Interviewer: The target is the bacterial twitching motility protein PilT.

Target sequence: MTYDAGAIIAAERNDRRMWALHAGLLSESVVPTVPAPVLTQTWRGGSHQANVARFLRPCAVDQLDEASARQAGELLGRADRSDVTDAVVVEGALRRGDAVVTSDPDDLHHLAAAVDARLVTEPV

Starting binder sequence: SLLEEIDLGAAALERAASNPEIVGYILEIIAMILANAIANGDDPDDIERVKRLYERGKREHDA

The predicted pose of the binder on its target:
Amino acid sequence: MTYDAGAIIAAERNDRRMWALHAGLLSESVVPTVPAPVLTQTWRGGSHQANVARFLRPCAVDQLDEASARQAGELLGRADRSDVTDAVVVEGALRRGDAVVTSDPDDLHHLAAAVDARLVTEPV
Amino acid sequence: SLLEEIDLGAAALERAASNPEIVGYILEIIAMILANAIANGDDPDDIERVKRLYERGKREHDA
């Protein structure tokens, strides 16, 4: 399971459905993945983000290496899109065989369609 | 709905029962859901169900 920025923002707002989904994954021994650029979009480091720090604690952060960065860039080119973070999210999720928890599944589905891939999304 | 979140929380506690660290973390989440439900003025019967879920889970965790 991969979290995009919409999932982190929902957790920051104490969205009950997001926190319940998170608990369910952890109870099944699933380690949620947060792509590093998603962390960049959502983390500011203020004391008001104590709940975000708690949410991220059991998560794994996926680094953006050169191979993944090149794949995400090719995805943007094929899709004629410019959202770098969405492309990194989609590239990583396809590589790991993950579903994505997202507030905007249509944008992610568009990117996946550019490489004839089916992406499973969990809307929040 | 709050009922769906209660059902998910109960199932999560049951699945995690053999792992105290995960149970403790899930109880923190249930406490956050309870506080949110009270602040939003949710149905009092549903709020009582979340409270009972938390209290049962906490009692078993602390035992």

Designer: All the structures and binding effects we discuss are computed predictions, not measurements.

Interviewer: Is binding impaired by I33L, in the binder's second helix?

Designer: Not at all; it's predicted to be enhanced. Either side chain lies against the target's R16, so the contacts don't readily explain the gain, though leucine's different branching may fit better. Elsewhere, binder I22 meets target L26, while binder E5 loses its salt bridge to target R16 and its contact with A20. This design becomes the reference.

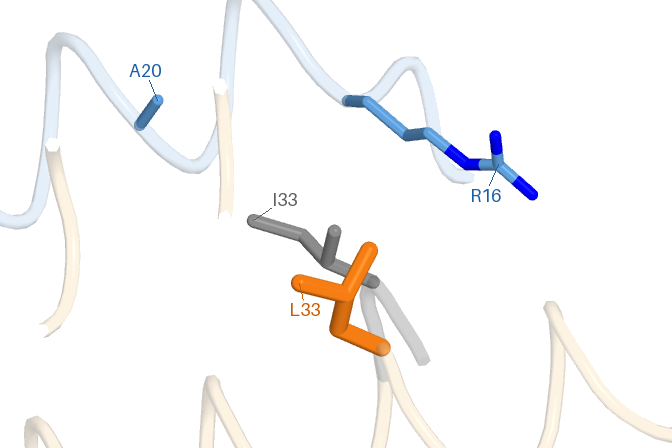
I33L beside target R16 and A20, with the old side chain in gray, the new one in orange and target residues in blue. The close-ups each come from a single predicted structure, whose polar contacts are dashed; some don't hold up in repeat predictions, and the text doesn't count them.

Interviewer: Tell me whether M32Y affects how the binder binds the target.

Designer: It seems to: predicted binding weakens sharply. This second-helix methionine rests against target W19. Tyrosine keeps that contact and adds hydrogen bonds to target N14 and N51, so the contacts alone don't account for the drop. Perhaps a rigid ring fits poorly where a flexible chain can adapt. M32 stays.

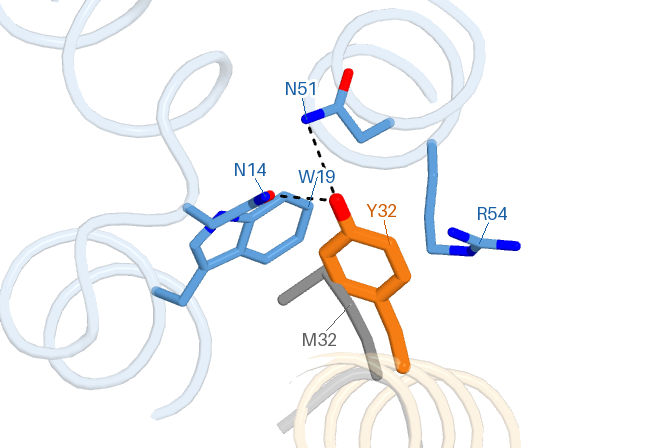
M32Y with target N14, W19, N51 and R54.

Interviewer: Is the G9I variant a stronger or weaker binder than the reference?

Designer: Stronger, by prediction. Glycine in the first helix makes no lasting target contact, whereas isoleucine reaches target A20, and binder E5 now touches target R17 and A20. Covering a small nonpolar residue probably helps, and replacing glycine may also steady the helix. This is the new reference.

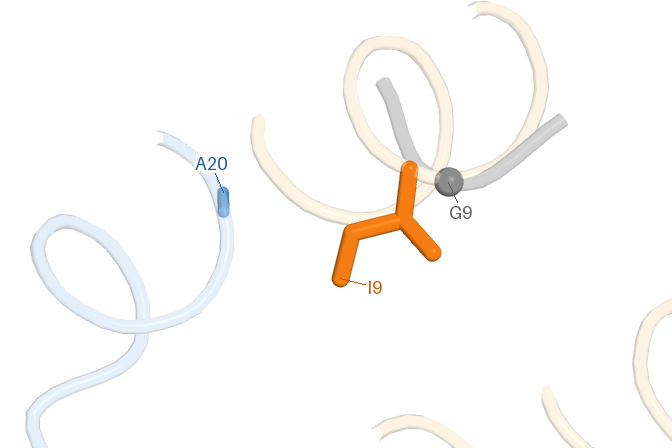
G9I with target A20.

Interviewer: Is binding impaired by R15K+I29Y+L33T+N36L?

Designer: Yes, severely in the prediction, with no reliable bound arrangement. In the reference, binder R15 hydrogen-bonds to target S27 and forms a salt bridge with target E28. Along the second helix, I29 touches target W19 and A23, L33 touches R16, and N36 touches N14. Tyrosine might crowd its site and threonine cover less surface, but no substitution can be singled out. None is kept.

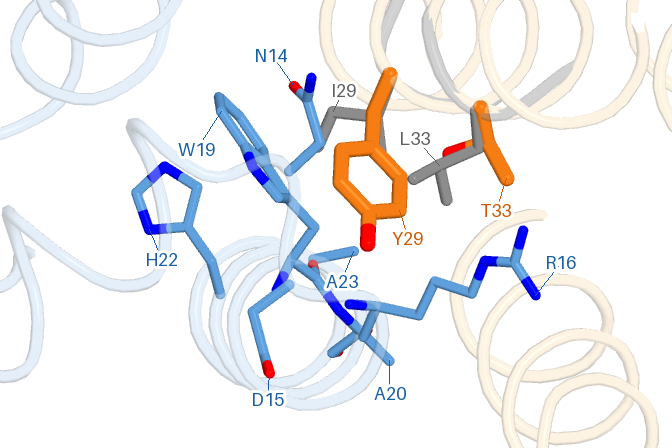
I29Y and L33T, overlaid on the reference pose, with target N14, D15, R16, W19, A20, H22 and A23.

Interviewer: Does E5D+I6F+A10F+N36D affect how the binder binds?

Designer: It seems to: modelled binding improves. In the first helix, D5 gives up the glutamate's contacts with target R17 and A20 but forms a salt bridge with R16. F6 also reaches that arginine, which I6 did not, and an aromatic ring is a good partner for its flat, charged group. Position 10 makes no lasting target contact either way. In the second helix, D36 adds a hydrogen bond to target N14. The credit is shared, and all four enter the reference.

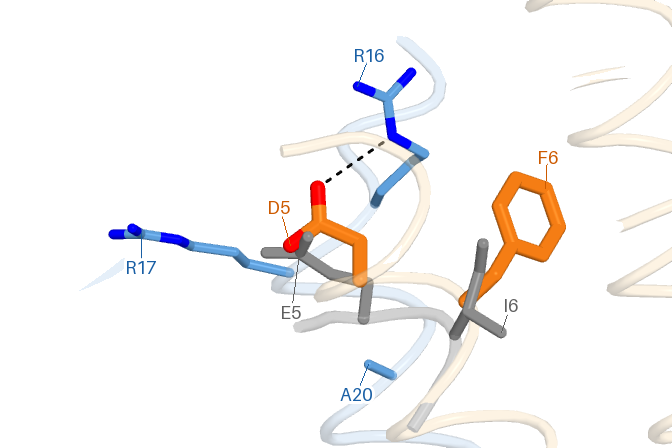
E5D and I6F with target R16, R17 and A20.

Interviewer: Is A12Y stronger or weaker than that reference?

Designer: Neither; it's predicted to be about on par. The first-helix alanine touches target A23, and tyrosine extends to G24 as well. However, binder L8 loses target A20, and binder D42 loses its salt bridge to target R16. Gains and losses may cancel, and A12 stays.

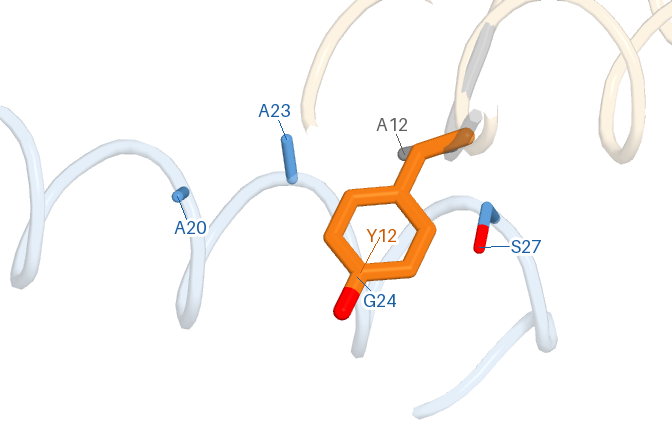
A12Y with target A20, A23, G24 and S27.

Interviewer: Is binding impaired by I22K?

Designer: No, it's expected to be preserved. Near the start of the second helix, lysine maintains isoleucine's contact with target L26, probably through its long carbon chain. It adds hydrogen bonds to the L26 backbone and to target S29, while binder I26 loses target A23. Such bonds may gain little when water can supply them too. The reference is unchanged.

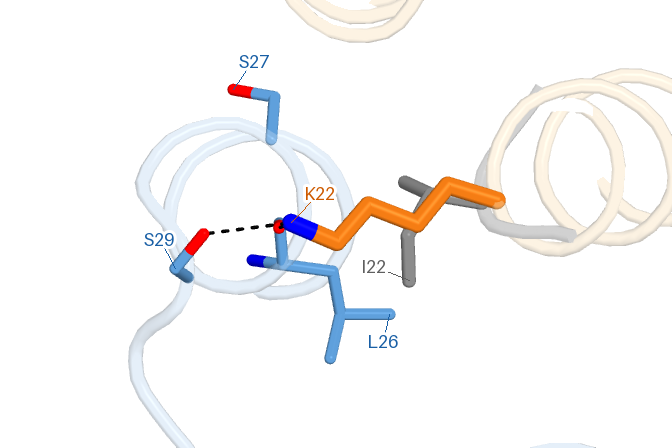
I22K with target L26, S27 and S29.

Interviewer: Tell me whether A12S+I22N+Y25L+D36Y affects binding.

Designer: It seems to: computed binding weakens. S12 and N22 add hydrogen bonds to the target backbone at G24 and L26, respectively, and N22 also bonds to S29. But Y25, in the second helix, had touched target H22, L26, R54, R57 and P58, hydrogen-bonding to H22 and the R54 backbone. Leucine retains only L26. Y36 also loses the hydrogen bond to target N14. Losing Y25 is a plausible cause, though it isn't isolated. The design is set aside.

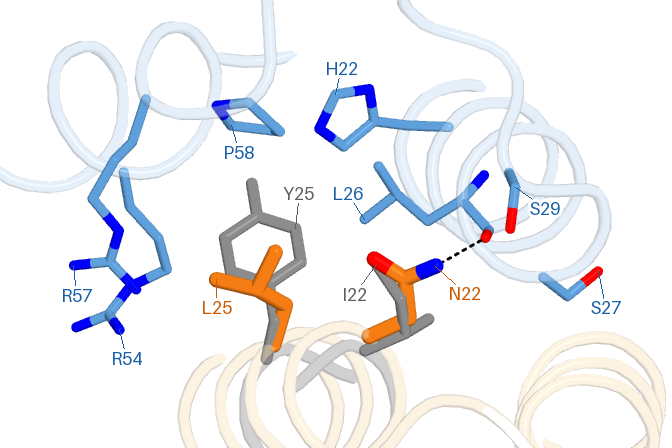
Y25L and I22N with target H22, L26, S27, S29, R54, R57 and P58.

Interviewer: Does I47V make a stronger or weaker binder?

Designer: Neither, according to the prediction. Position 47 is in the third helix, and neither residue makes a lasting target contact. Trimming one methyl group there appears harmless, and the reference keeps I47.

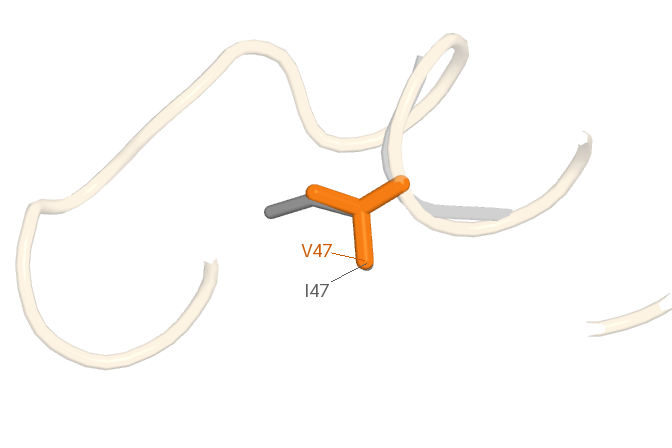
I47V, with no target residue near enough to be drawn.

Interviewer: Is binding impaired by I9R?

Designer: Yes, it's predicted to be greatly impaired. Arginine still touches target A20 and adds a hydrogen bond to the target's R16 backbone. But binder L2 and F6 lose their contacts with R16, and binder I26 loses target A23. A long, positive side chain near the target's arginines may disturb a patch that suits compact, nonpolar isoleucine. I9 stays.

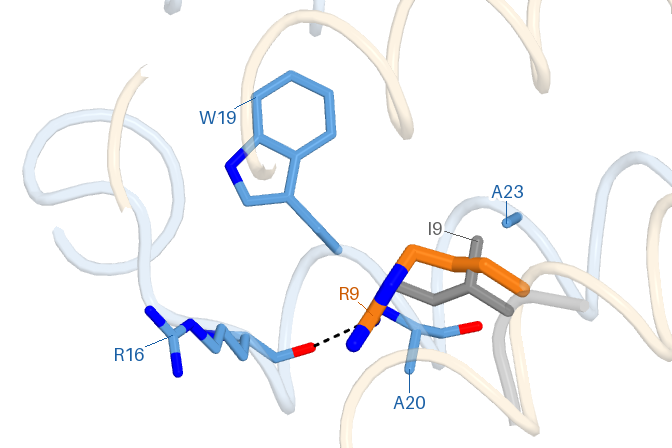
I9R with target R16, W19, A20 and A23.

Interviewer: Tell me whether going back with D5E affects binding.

Designer: It doesn't appear to in the prediction. The longer glutamate still touches target R16 but moves its salt bridge to R17, and binder F6 loses contact with R16. Either acid seems adequate beside these arginines, so shortening this one probably wasn't the main source of the earlier gain. D5 remains.

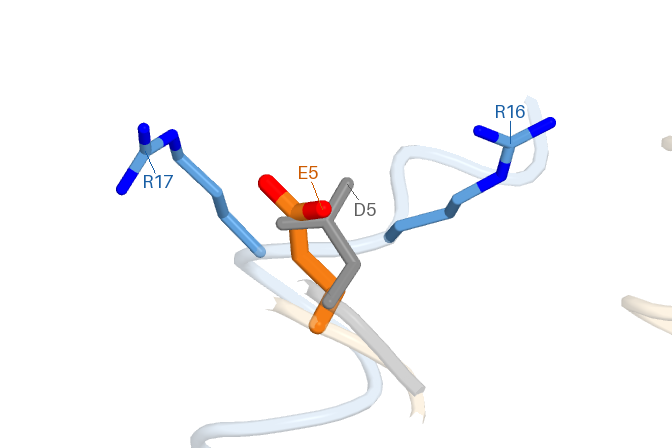
D5E with target R16 and R17.

Interviewer: Is A12G+Y25H+E28R+I29L stronger or weaker than the reference?

Designer: Far weaker, as modelled, and its position on the target is uncertain. Glycine removes the methyl group that met target A23, histidine has less reach than Y25, and leucine reshapes the contact with target W19. Binder E28, in the second helix, had salt bridges to target R54 and R57, which an arginine would tend to repel. Any of these could contribute, and none is carried forward.

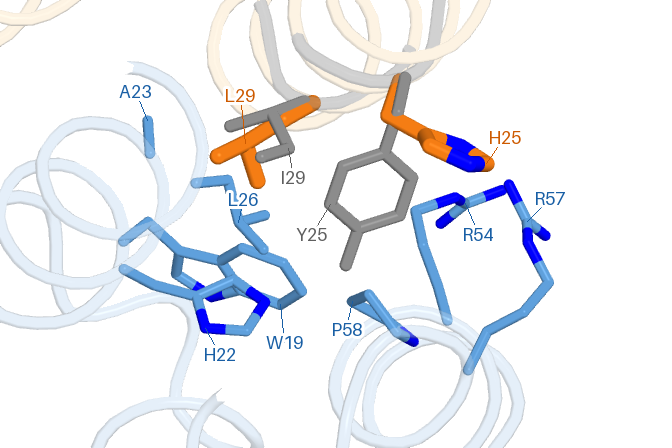
Y25H and I29L, overlaid on the reference pose, with target W19, H22, A23, L26, R54, R57 and P58.

Interviewer: Is binding impaired by D5E+I9G+V23A+L33I?

Designer: Yes, the prediction has it impaired. G9 gives up target A20, and E5 touches target R16 without the salt bridge. I33 meets target N14, R16 and W19 just as leucine does, while position 23 makes no lasting target contact either way. The decline is consistent with undoing G9I and I33L, each favorable alone, but their shares can't be separated here. The reference stands.

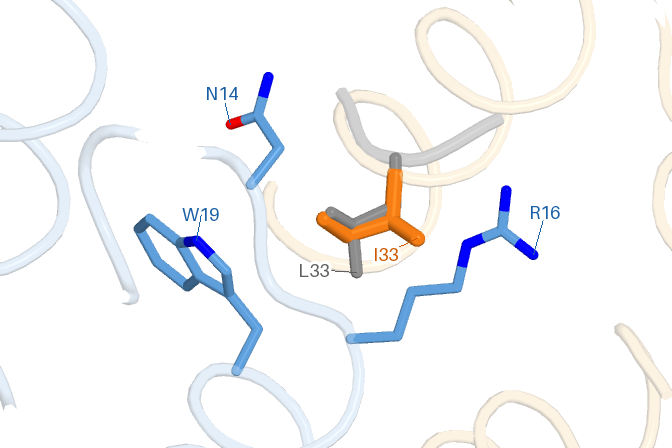
L33I with target N14, R16 and W19.

Interviewer: Does D36N affect how the binder binds?

Designer: It doesn't appear to; computed binding is about the same. Asparagine, like aspartate, touches target N14 and hydrogen-bonds to it. That suggests the negative charge is dispensable here. We keep D36.

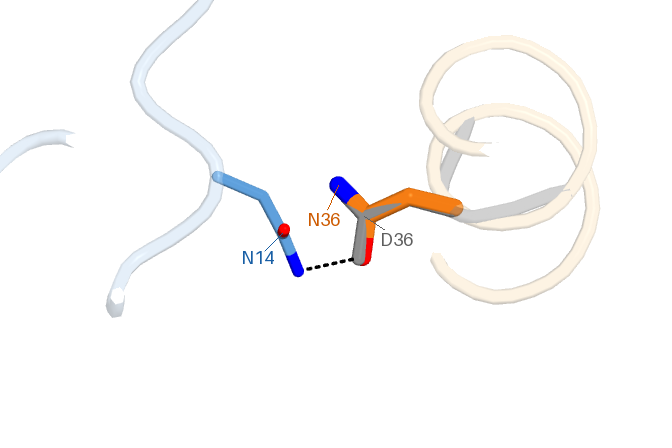
D36N with target N14.

Interviewer: Is D5E+F6T+A16P+I29F stronger or weaker?

Designer: Much weaker by prediction, with no dependable docking. Binder D5 and F6 had both engaged target R16, binder A16 had touched target S27, and I29 had met target W19. Threonine removes the aromatic ring, proline can disrupt the first helix, and phenylalanine may be too bulky at 29. D5E is tolerated alone, so suspicion falls on the others. The reference is retained.

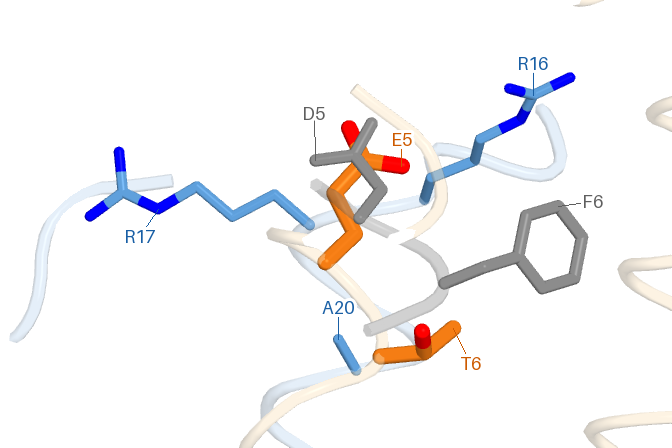
D5E and F6T with target R16, R17 and A20.

Interviewer: Is binding impaired by D5E+A17K+A39E+R49I?

Designer: No, predicted binding is preserved. This time E5 keeps the salt bridge to target R16, although binder L8 loses target A20. Positions 17, 39 and 49, one in each helix, make no lasting target contact before or after, which may explain why their charges can change. The reference stays as it is.

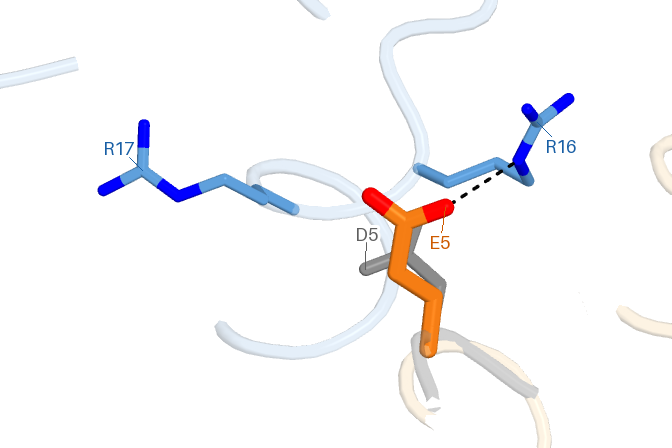
D5E with target R16 and R17.

Interviewer: Tell me whether L8F+R15Q+Y25M+E28F affects binding.

Designer: It seems to: predicted binding weakens drastically, and no trustworthy complex emerges. F8 puts a larger group where leucine met target A20. Q15 lacks the charge that paired with target E28, F28 lacks the charge that paired with target R54 and R57, and M25 lacks tyrosine's ring and hydroxyl. Those losses may add up, but their separate effects are unknown. This design isn't adopted.

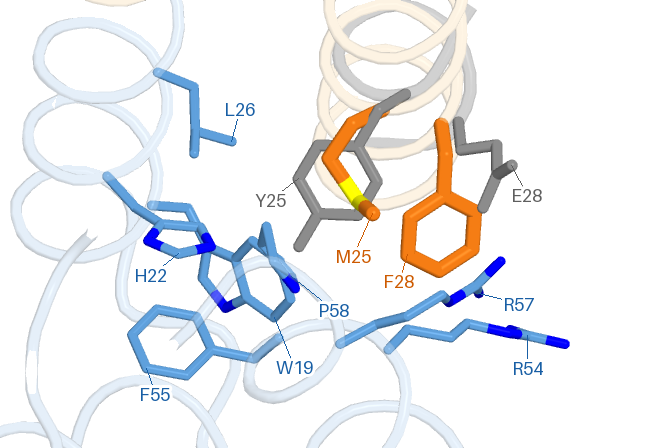
Y25M and E28F, overlaid on the reference pose, with target W19, H22, L26, R54, F55, R57 and P58.

Interviewer: Which design is best overall?

Designer: The one carrying E5D+I6F+G9I+A10F+I33L+N36D. It is predicted to bind far better than the starting design, with a confidently modelled interface.

Its sequence is: SLLEDFDLIFAALERAASNPEIVGYILEIIAMLLADAIANGDDPDDIERVKRLYERGKREHDA

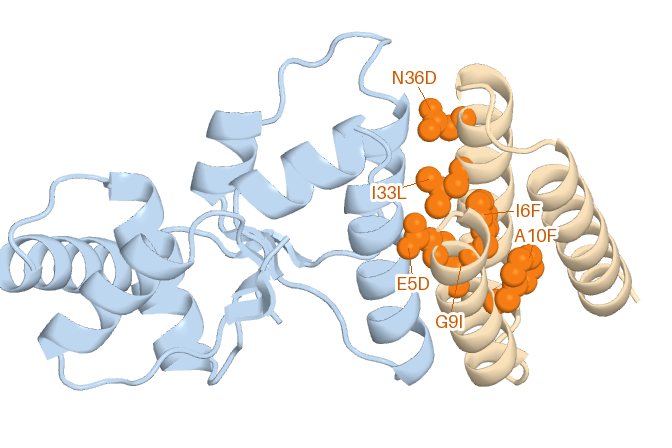
The whole final complex, with the target in pale blue, the binder in pale orange and side chains that differ from the start as orange spheres.

Interviewer: What does this target want from a binder?

Designer: The predictions favor well-fitted nonpolar side chains along the target helix bearing R16, W19, A20 and A23. The clearest evidence, from single substitutions, is for binder isoleucine at 9, leucine at 33 and methionine at 32. Around them, the favored design places an acid at 5, phenylalanine at 6 and D42 by target R16, with aspartate or asparagine at 36 for target N14.

The predictions also favor keeping binder Y25 against target H22 and its neighbors, I29 against target W19, binder E28 opposite target R54 and R57, and binder R15 opposite target E28. That support is less direct, since these residues only change in combinations. Binder positions 12, 22 and 47 show some latitude.

They disfavor glycine or arginine at 9, tyrosine at 32, and combinations that strip away Y25 or the complementary charges. Extra hydrogen bonds alone don't ensure better predicted binding; side chains that fit without disturbing their neighbors seem to matter more.